# Nanobody mutations at the ClpS interface

The target is the ATP-dependent Clp protease adaptor protein ClpS from Bacteroidota.

Target sequence: MNTPHIHIYAAVKPEEEHDVDVLTDVQQPWSLIVWNDEVNTFDWVIETLVDVCGHSEEQAEQCALMIHFKGKYAVKNGDYDTLKPMCDAITERGIGATVETVADK

Starting nanobody binder, numbered sequentially along its chain: EVQLVESGGGLVKPGGSLRLSCAASGFTLSNYVNAWFRQAPGKEREFVSAITQGGVTLYADSVKGRFTISRDNAKNSLYLQMNSLRAEDTAVYYCAAAPTDRISGKMDYWGQGTLVTVSS

Nothing here is measured in a lab: every structure and every outcome is a computed prediction.

## CDR3 and the contact with target Phe69

Is the binder predicted to bind better with valine in place of its Ile103?

Result: No, worse. In the starting design, this CDR3 isoleucine hydrogen-bonds backbone to backbone with target Asp37 and Asn40, and nestles among Asn40, Phe42, Val45, Ala64, Ile67 and His68. Valine is a carbon shorter and probably fills that pocket less well, though the mutant cannot be placed reliably on the target.

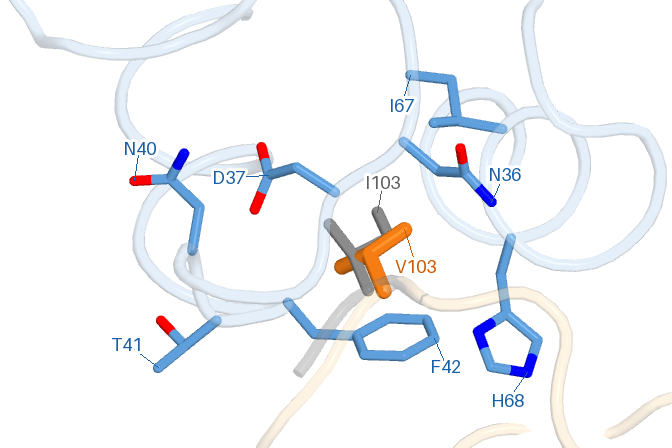
Valine (orange) in place of binder Ile103 (gray), overlaid on the earlier pose, with target residues including Asn40, Phe42, Ile67 and His68 in blue. The close-ups each come from a single predicted structure, whose polar contacts are dashed; a bond that most other predictions lack is treated as absent in the text.

May I ask whether leucine in place of binder Gly105 is bad news for predicted binding?

Result: Yes, it's bad news. This CDR3 glycine lies close enough to target His68 to make a backbone hydrogen bond. A bulky side chain may disturb that approach, but the mutant's position is too uncertain to tell.

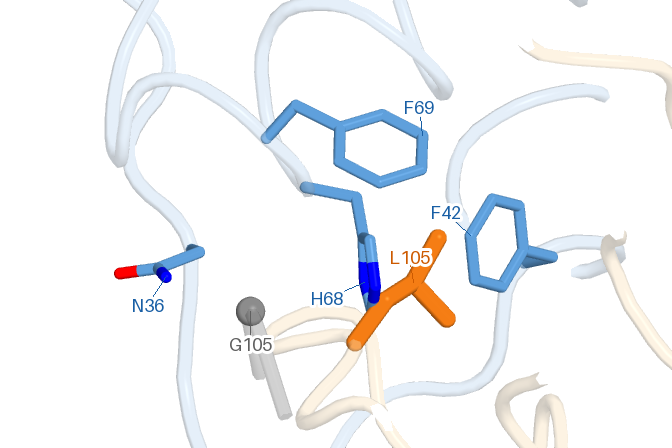
Leucine in place of binder Gly105, overlaid on the earlier pose, near target Asn36, Phe42, His68 and Phe69.

Is leucine in place of binder Ala50 a predicted upgrade?

Result: No, a large downgrade. Ala50 in CDR2 rests against target Phe69, as do binder Val33, Ala35, Phe37, Phe47 and Met107. No dependable model of the mutant complex emerges, but leucine plausibly takes up room the aromatic ring needs.

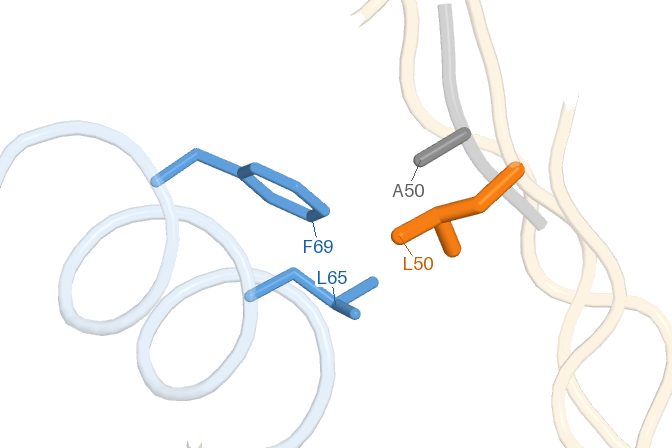
Leucine in place of binder Ala50, with target Leu65 and Phe69.

What does glutamine in place of binder Ser104 do to binding?

Result: It greatly weakens predicted binding. Ser104 in CDR3 touches target Glu38 and has a backbone hydrogen bond to Asn36. Glutamine may be too long for this part of the loop, although the mutant's own contacts cannot be assigned.

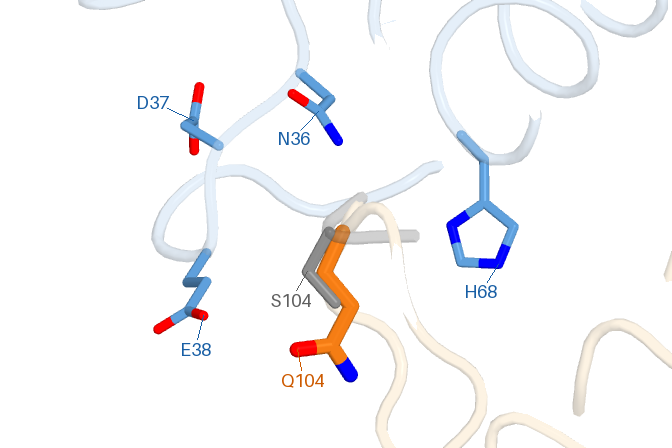
Glutamine in place of binder Ser104, with target Asn36, Asp37, Glu38 and His68.

Could you check whether the mutant with glutamine in place of both binder Ser104 and Gly105 beats the running best?

Result: No, it's predicted to be a far poorer binder than the starting design. The two small residues allow backbone hydrogen bonds to target Asn36 and His68, whereas the mutant finds no convincing placement. Glutamine at 104 is already very costly alone, so the share of position 105 is unknown.

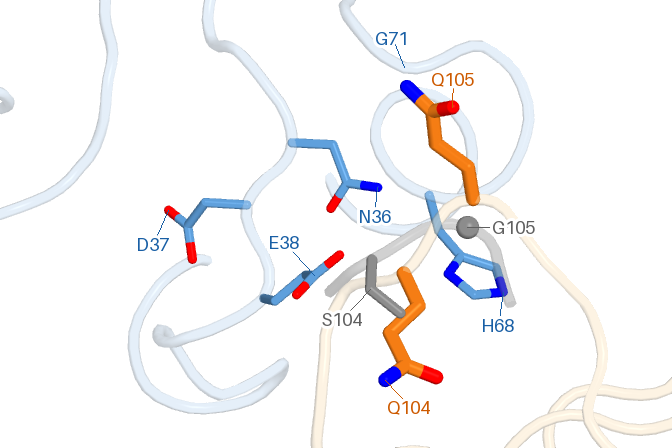
Glutamines in place of binder Ser104 and Gly105, with target Asn36, Asp37, Glu38, His68 and Gly71.

Is the binder expected to bind better with aspartate in place of its Ser104?

Result: Yes, better, and this mutant becomes the running best. Aspartate keeps the contact with target Glu38 and trades the backbone hydrogen bond to Asn36 for one with the backbone of Asp37. Charge attraction is an unlikely reason beside two acidic target residues. The short side chain may instead favor a loop shape that aligns the backbones.

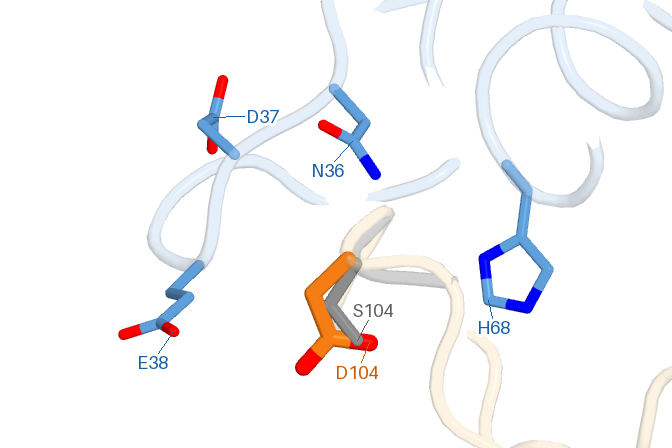
Aspartate in place of binder Ser104, with target Asn36, Asp37, Glu38 and His68.

## CDR2 beside target Glu61

Would you mind telling me whether serine in place of binder Thr52 is bad news?

Result: No, it's good news for predicted binding, and Ser52 joins Asp104 in the running best. Thr52 hydrogen-bonds to target Glu61 in the starting design, but in the Asp104 mutant it only leans on Leu65. Serine touches both and makes the hydrogen bond. Losing the methyl group may free the hydroxyl to face the carboxylate.

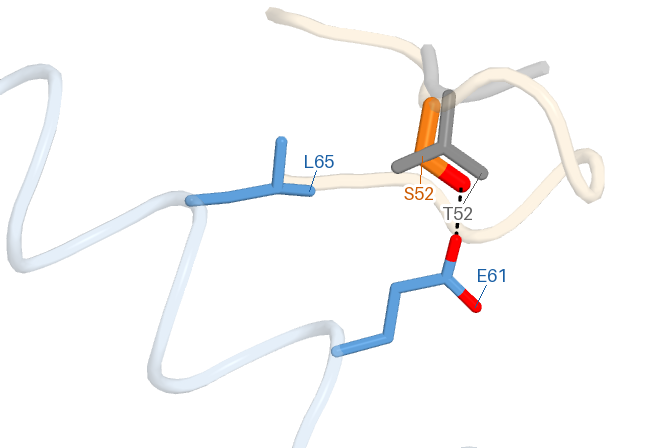
Serine in place of binder Thr52, with target Glu61 and Leu65.

## CDR3 around target His68

Is valine in place of binder Ile103, together with serine in place of Gly105, an upgrade?

Result: No, a large predicted downgrade. Val103 keeps the backbone bonds but no longer packs against target Asn40, Val45 or Ala64. Ser105 adds hydrogen bonds to target Asn36 and the His68 backbone, while binder Asp104 loses the backbone bond to Asn36 that it has in the running best. The added bonds apparently cannot offset the losses, though either mutation may contribute to the drop.

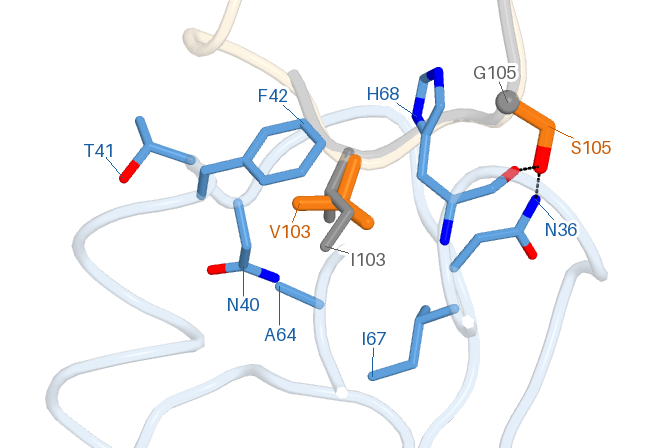
Valine and serine in place of binder Ile103 and Gly105, with target residues including Asn36, Phe42, Ala64 and His68.

What does leucine in place of binder Gly105 do now that Ser52 and Asp104 are present?

Result: It again weakens predicted binding. Leucine keeps the backbone bond to target His68 and presses against Phe42, His68 and Phe69. However, binder Thr57 and Asp104 lose their backbone bonds to target Gln62 and Asn36, and binder Ile103 stops packing against target Asn40. The added bulk seems to shift the wider fit.

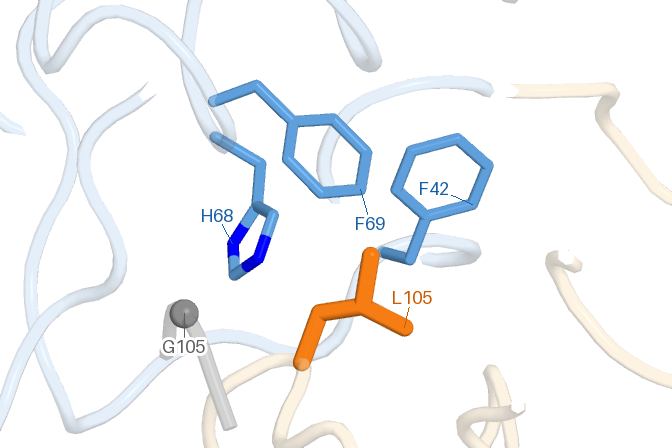
Leucine in place of binder Gly105, with the old binder overlaid on the new pose, near target Phe42, His68 and Phe69.

Could you help me check whether the mutant with glycine in place of binder Ala98 outdoes the running best?

Result: No, they're predicted to be on par, and Ala98 stays. This CDR3 alanine only grazes target His68, and glycine makes no lasting contact. Nearby backbone bonds change partners: target Phe42 pairs with binder Asp101 instead of Thr100, and binder Asp104 with target His68 instead of Asn36. These exchanges may roughly cancel.

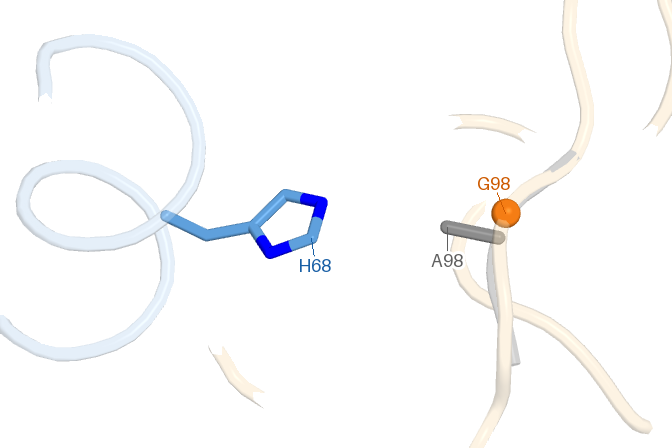
Glycine in place of binder Ala98, with target His68.

## The CDRs across the target's helices and acidic loop

Is binding predicted to improve with asparagine in place of binder Gly54 and serine in place of Asp104?

Result: No, it is about the same, and neither mutation is kept. Asn54 in CDR2 touches and hydrogen-bonds to target Glu61, which glycine hardly reaches. Ser104 retains aspartate's contacts, while binder Lys106 swaps a backbone bond to target His68 for a salt bridge with Glu38. A gain at 54 could mask a loss at 104, but this mutant cannot separate them.

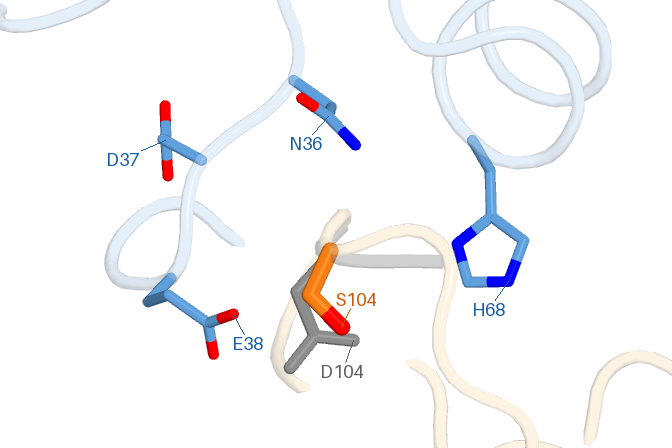
Serine in place of binder Asp104, with target Asn36, Asp37, Glu38 and His68.

May I ask whether leucine in place of binder Val33 is bad news?

Result: No, it is predicted to be neither good nor bad, and Val33 stays. Both residues at this CDR1 position touch target Phe42 and Phe69, with leucine reaching His68 instead of Leu65. A few contacts shift elsewhere, but either hydrophobic side chain seems to cover the two rings adequately.

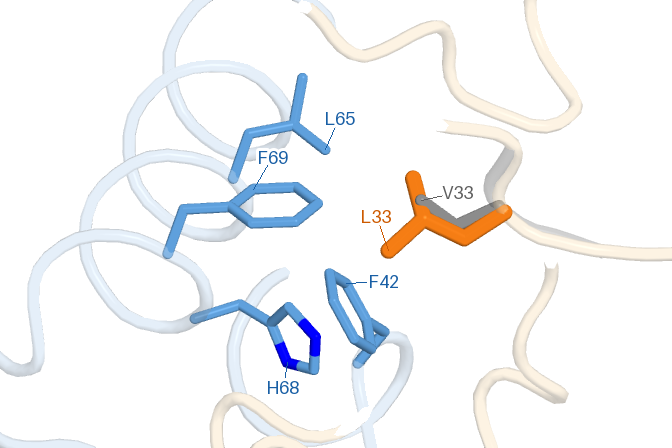
Leucine in place of binder Val33, with the old binder overlaid on the new pose, near target Phe42, Leu65, His68 and Phe69.

Is threonine in place of binder Asp104 an upgrade?

Result: No, a steep downgrade in predicted binding. Threonine holds on to target Asn36 and Glu38 but loses the backbone pairing with Asp37, and binder Lys106 loses its backbone bond to target His68. Unlike serine and aspartate, threonine branches right next to the backbone, which may strain the loop.

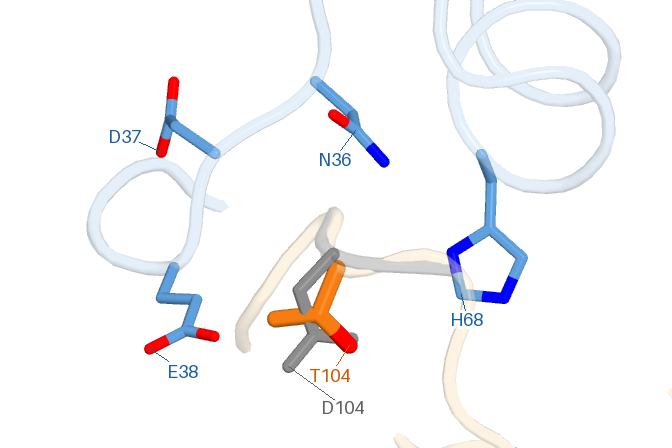
Threonine in place of binder Asp104, with target Asn36, Asp37, Glu38 and His68.

What does serine in place of binder Gly54 do to binding?

Result: Nothing notable; predicted binding holds steady, and Gly54 stays. Serine turns a glancing contact with target Glu61 into a hydrogen bond. Such a bond may gain little if it merely replaces one with water.

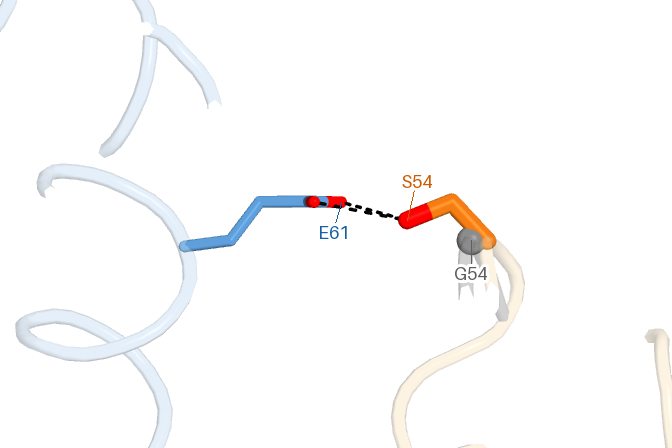
Serine in place of binder Gly54, with target Glu61.

I would be grateful for a check: does the mutant with valine in place of binder Ala50 surpass the running best?

Result: No, it's modelled as a poorer binder. Valine touches target Leu65 as well as Phe69, but binder Thr57 and Asp104 lose their backbone bonds to target Gln62 and Asn36. As with leucine here, the larger side chain may keep the binder from settling closely.

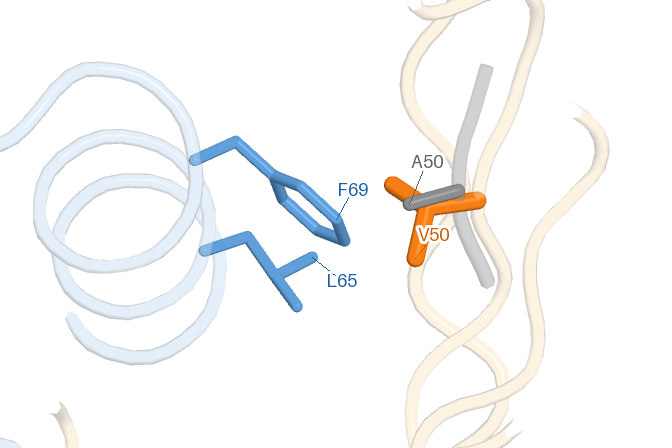
Valine in place of binder Ala50, with target Leu65 and Phe69.

Is the binder predicted to bind better with tyrosine in place of its Pro99 and leucine in place of Gly105?

Result: No, far worse. Pro99 in CDR3 brushes target Phe42, while tyrosine finds no stable partner. Leu105 lies against target His68 and Phe69 without glycine's backbone bond, and CDR2 loses contacts with target Glu61 and Gln62. Leucine is unfavorable alone, and removing the rigid proline may unsettle the loop further.

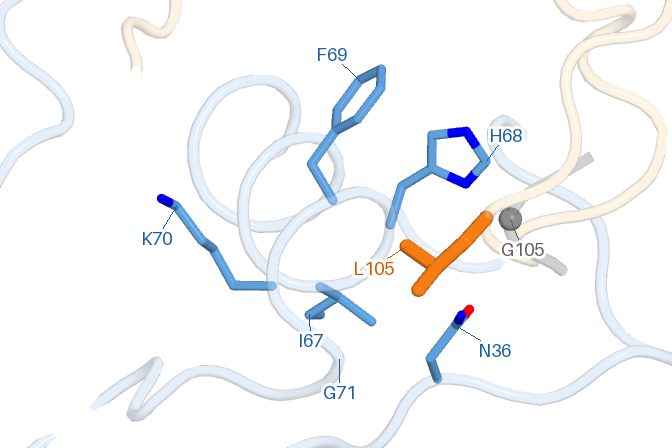
Leucine in place of binder Gly105, with the old binder overlaid on the new pose, near target residues including Asn36, His68 and Phe69.

If you don't mind my asking, is threonine in place of binder Gln53, with isoleucine in place of Leu58, bad news?

Result: No, it's good news for predicted binding, and both CDR2 mutations enter the running best. Position 53 only skims target Glu61 before and after. Ile58 keeps leucine's contacts with target Leu65 and Met66 and adds Gln62. A closer fit along that helix is a plausible reason, but neither mutation is tested alone.

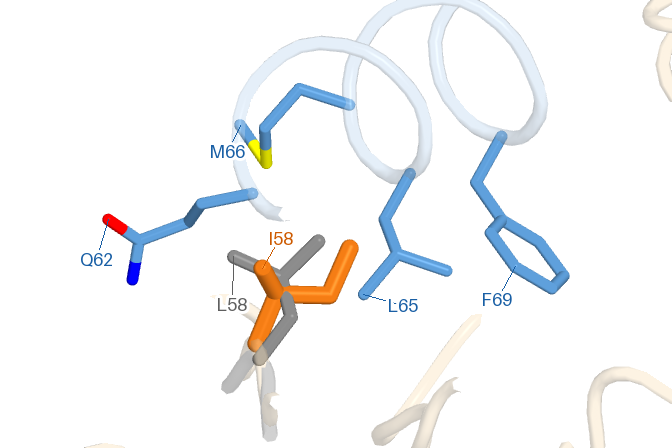
Isoleucine in place of binder Leu58, with target Gln62, Leu65, Met66 and Phe69.

Is threonine in place of binder Asp104 an upgrade with Thr53 and Ile58 present?

Result: No, it is again a large predicted downgrade. Threonine gains a backbone bond to target Asn36 but gives up the pairing with Asp37, and binder Lys106 again loses its bond to target His68. The repeat suggests a problem local to CDR3.

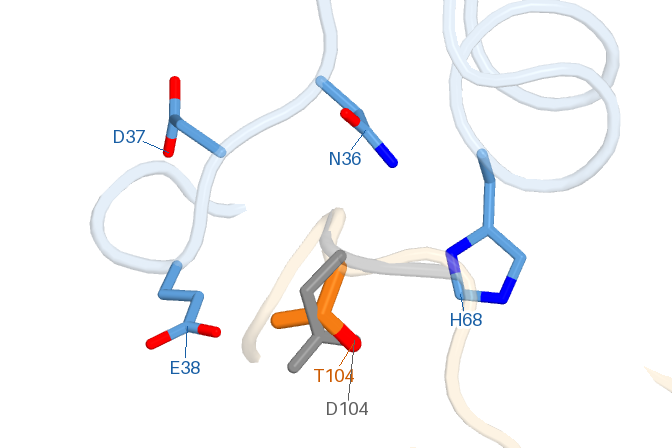
Threonine in place of binder Asp104, beside target Asn36, Asp37, Glu38 and His68.

## The whole interface

The best design overall carries serine in place of Thr52, threonine in place of Gln53, isoleucine in place of Leu58 and aspartate in place of Ser104. It is predicted to bind far better than the start, with a confidently modelled interface.

Final sequence: EVQLVESGGGLVKPGGSLRLSCAASGFTLSNYVNAWFRQAPGKEREFVSAISTGGVTIYADSVKGRFTISRDNAKNSLYLQMNSLRAEDTAVYYCAAAPTDRIDGKMDYWGQGTLVTVSS

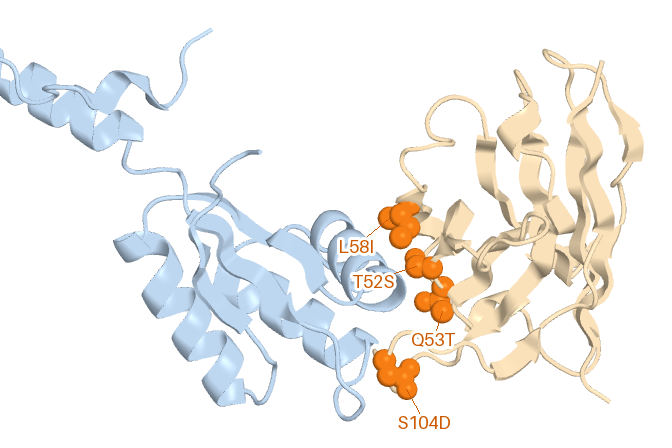
The final complex, with the target pale blue, the binder pale orange and the side chains that differ from the start as orange spheres.

In CDR3, the predictions favor isoleucine at 103 to fill the largely hydrophobic pocket, framed by backbone hydrogen bonds to target Asp37, Asn40, Phe42 and His68. Binder position 104 does best with aspartate, with serine workable, and 105 with glycine.

Around target Phe69, they favor a hydrophobic cradle with a small alanine at binder position 50 and valine or leucine at 33. Along the target helix from Glu61 to Met66, they favor the small hydroxyl side chain of binder Ser52, and hydrophobic Ile58 paired with Thr53. An added hydrogen bond from binder position 54 brings no clear gain.

The binder mutations to avoid, by these predictions, are a shorter side chain at 103, glutamine or threonine at 104, and added bulk at 50 or 105, where new local contacts come with lost backbone bonds elsewhere.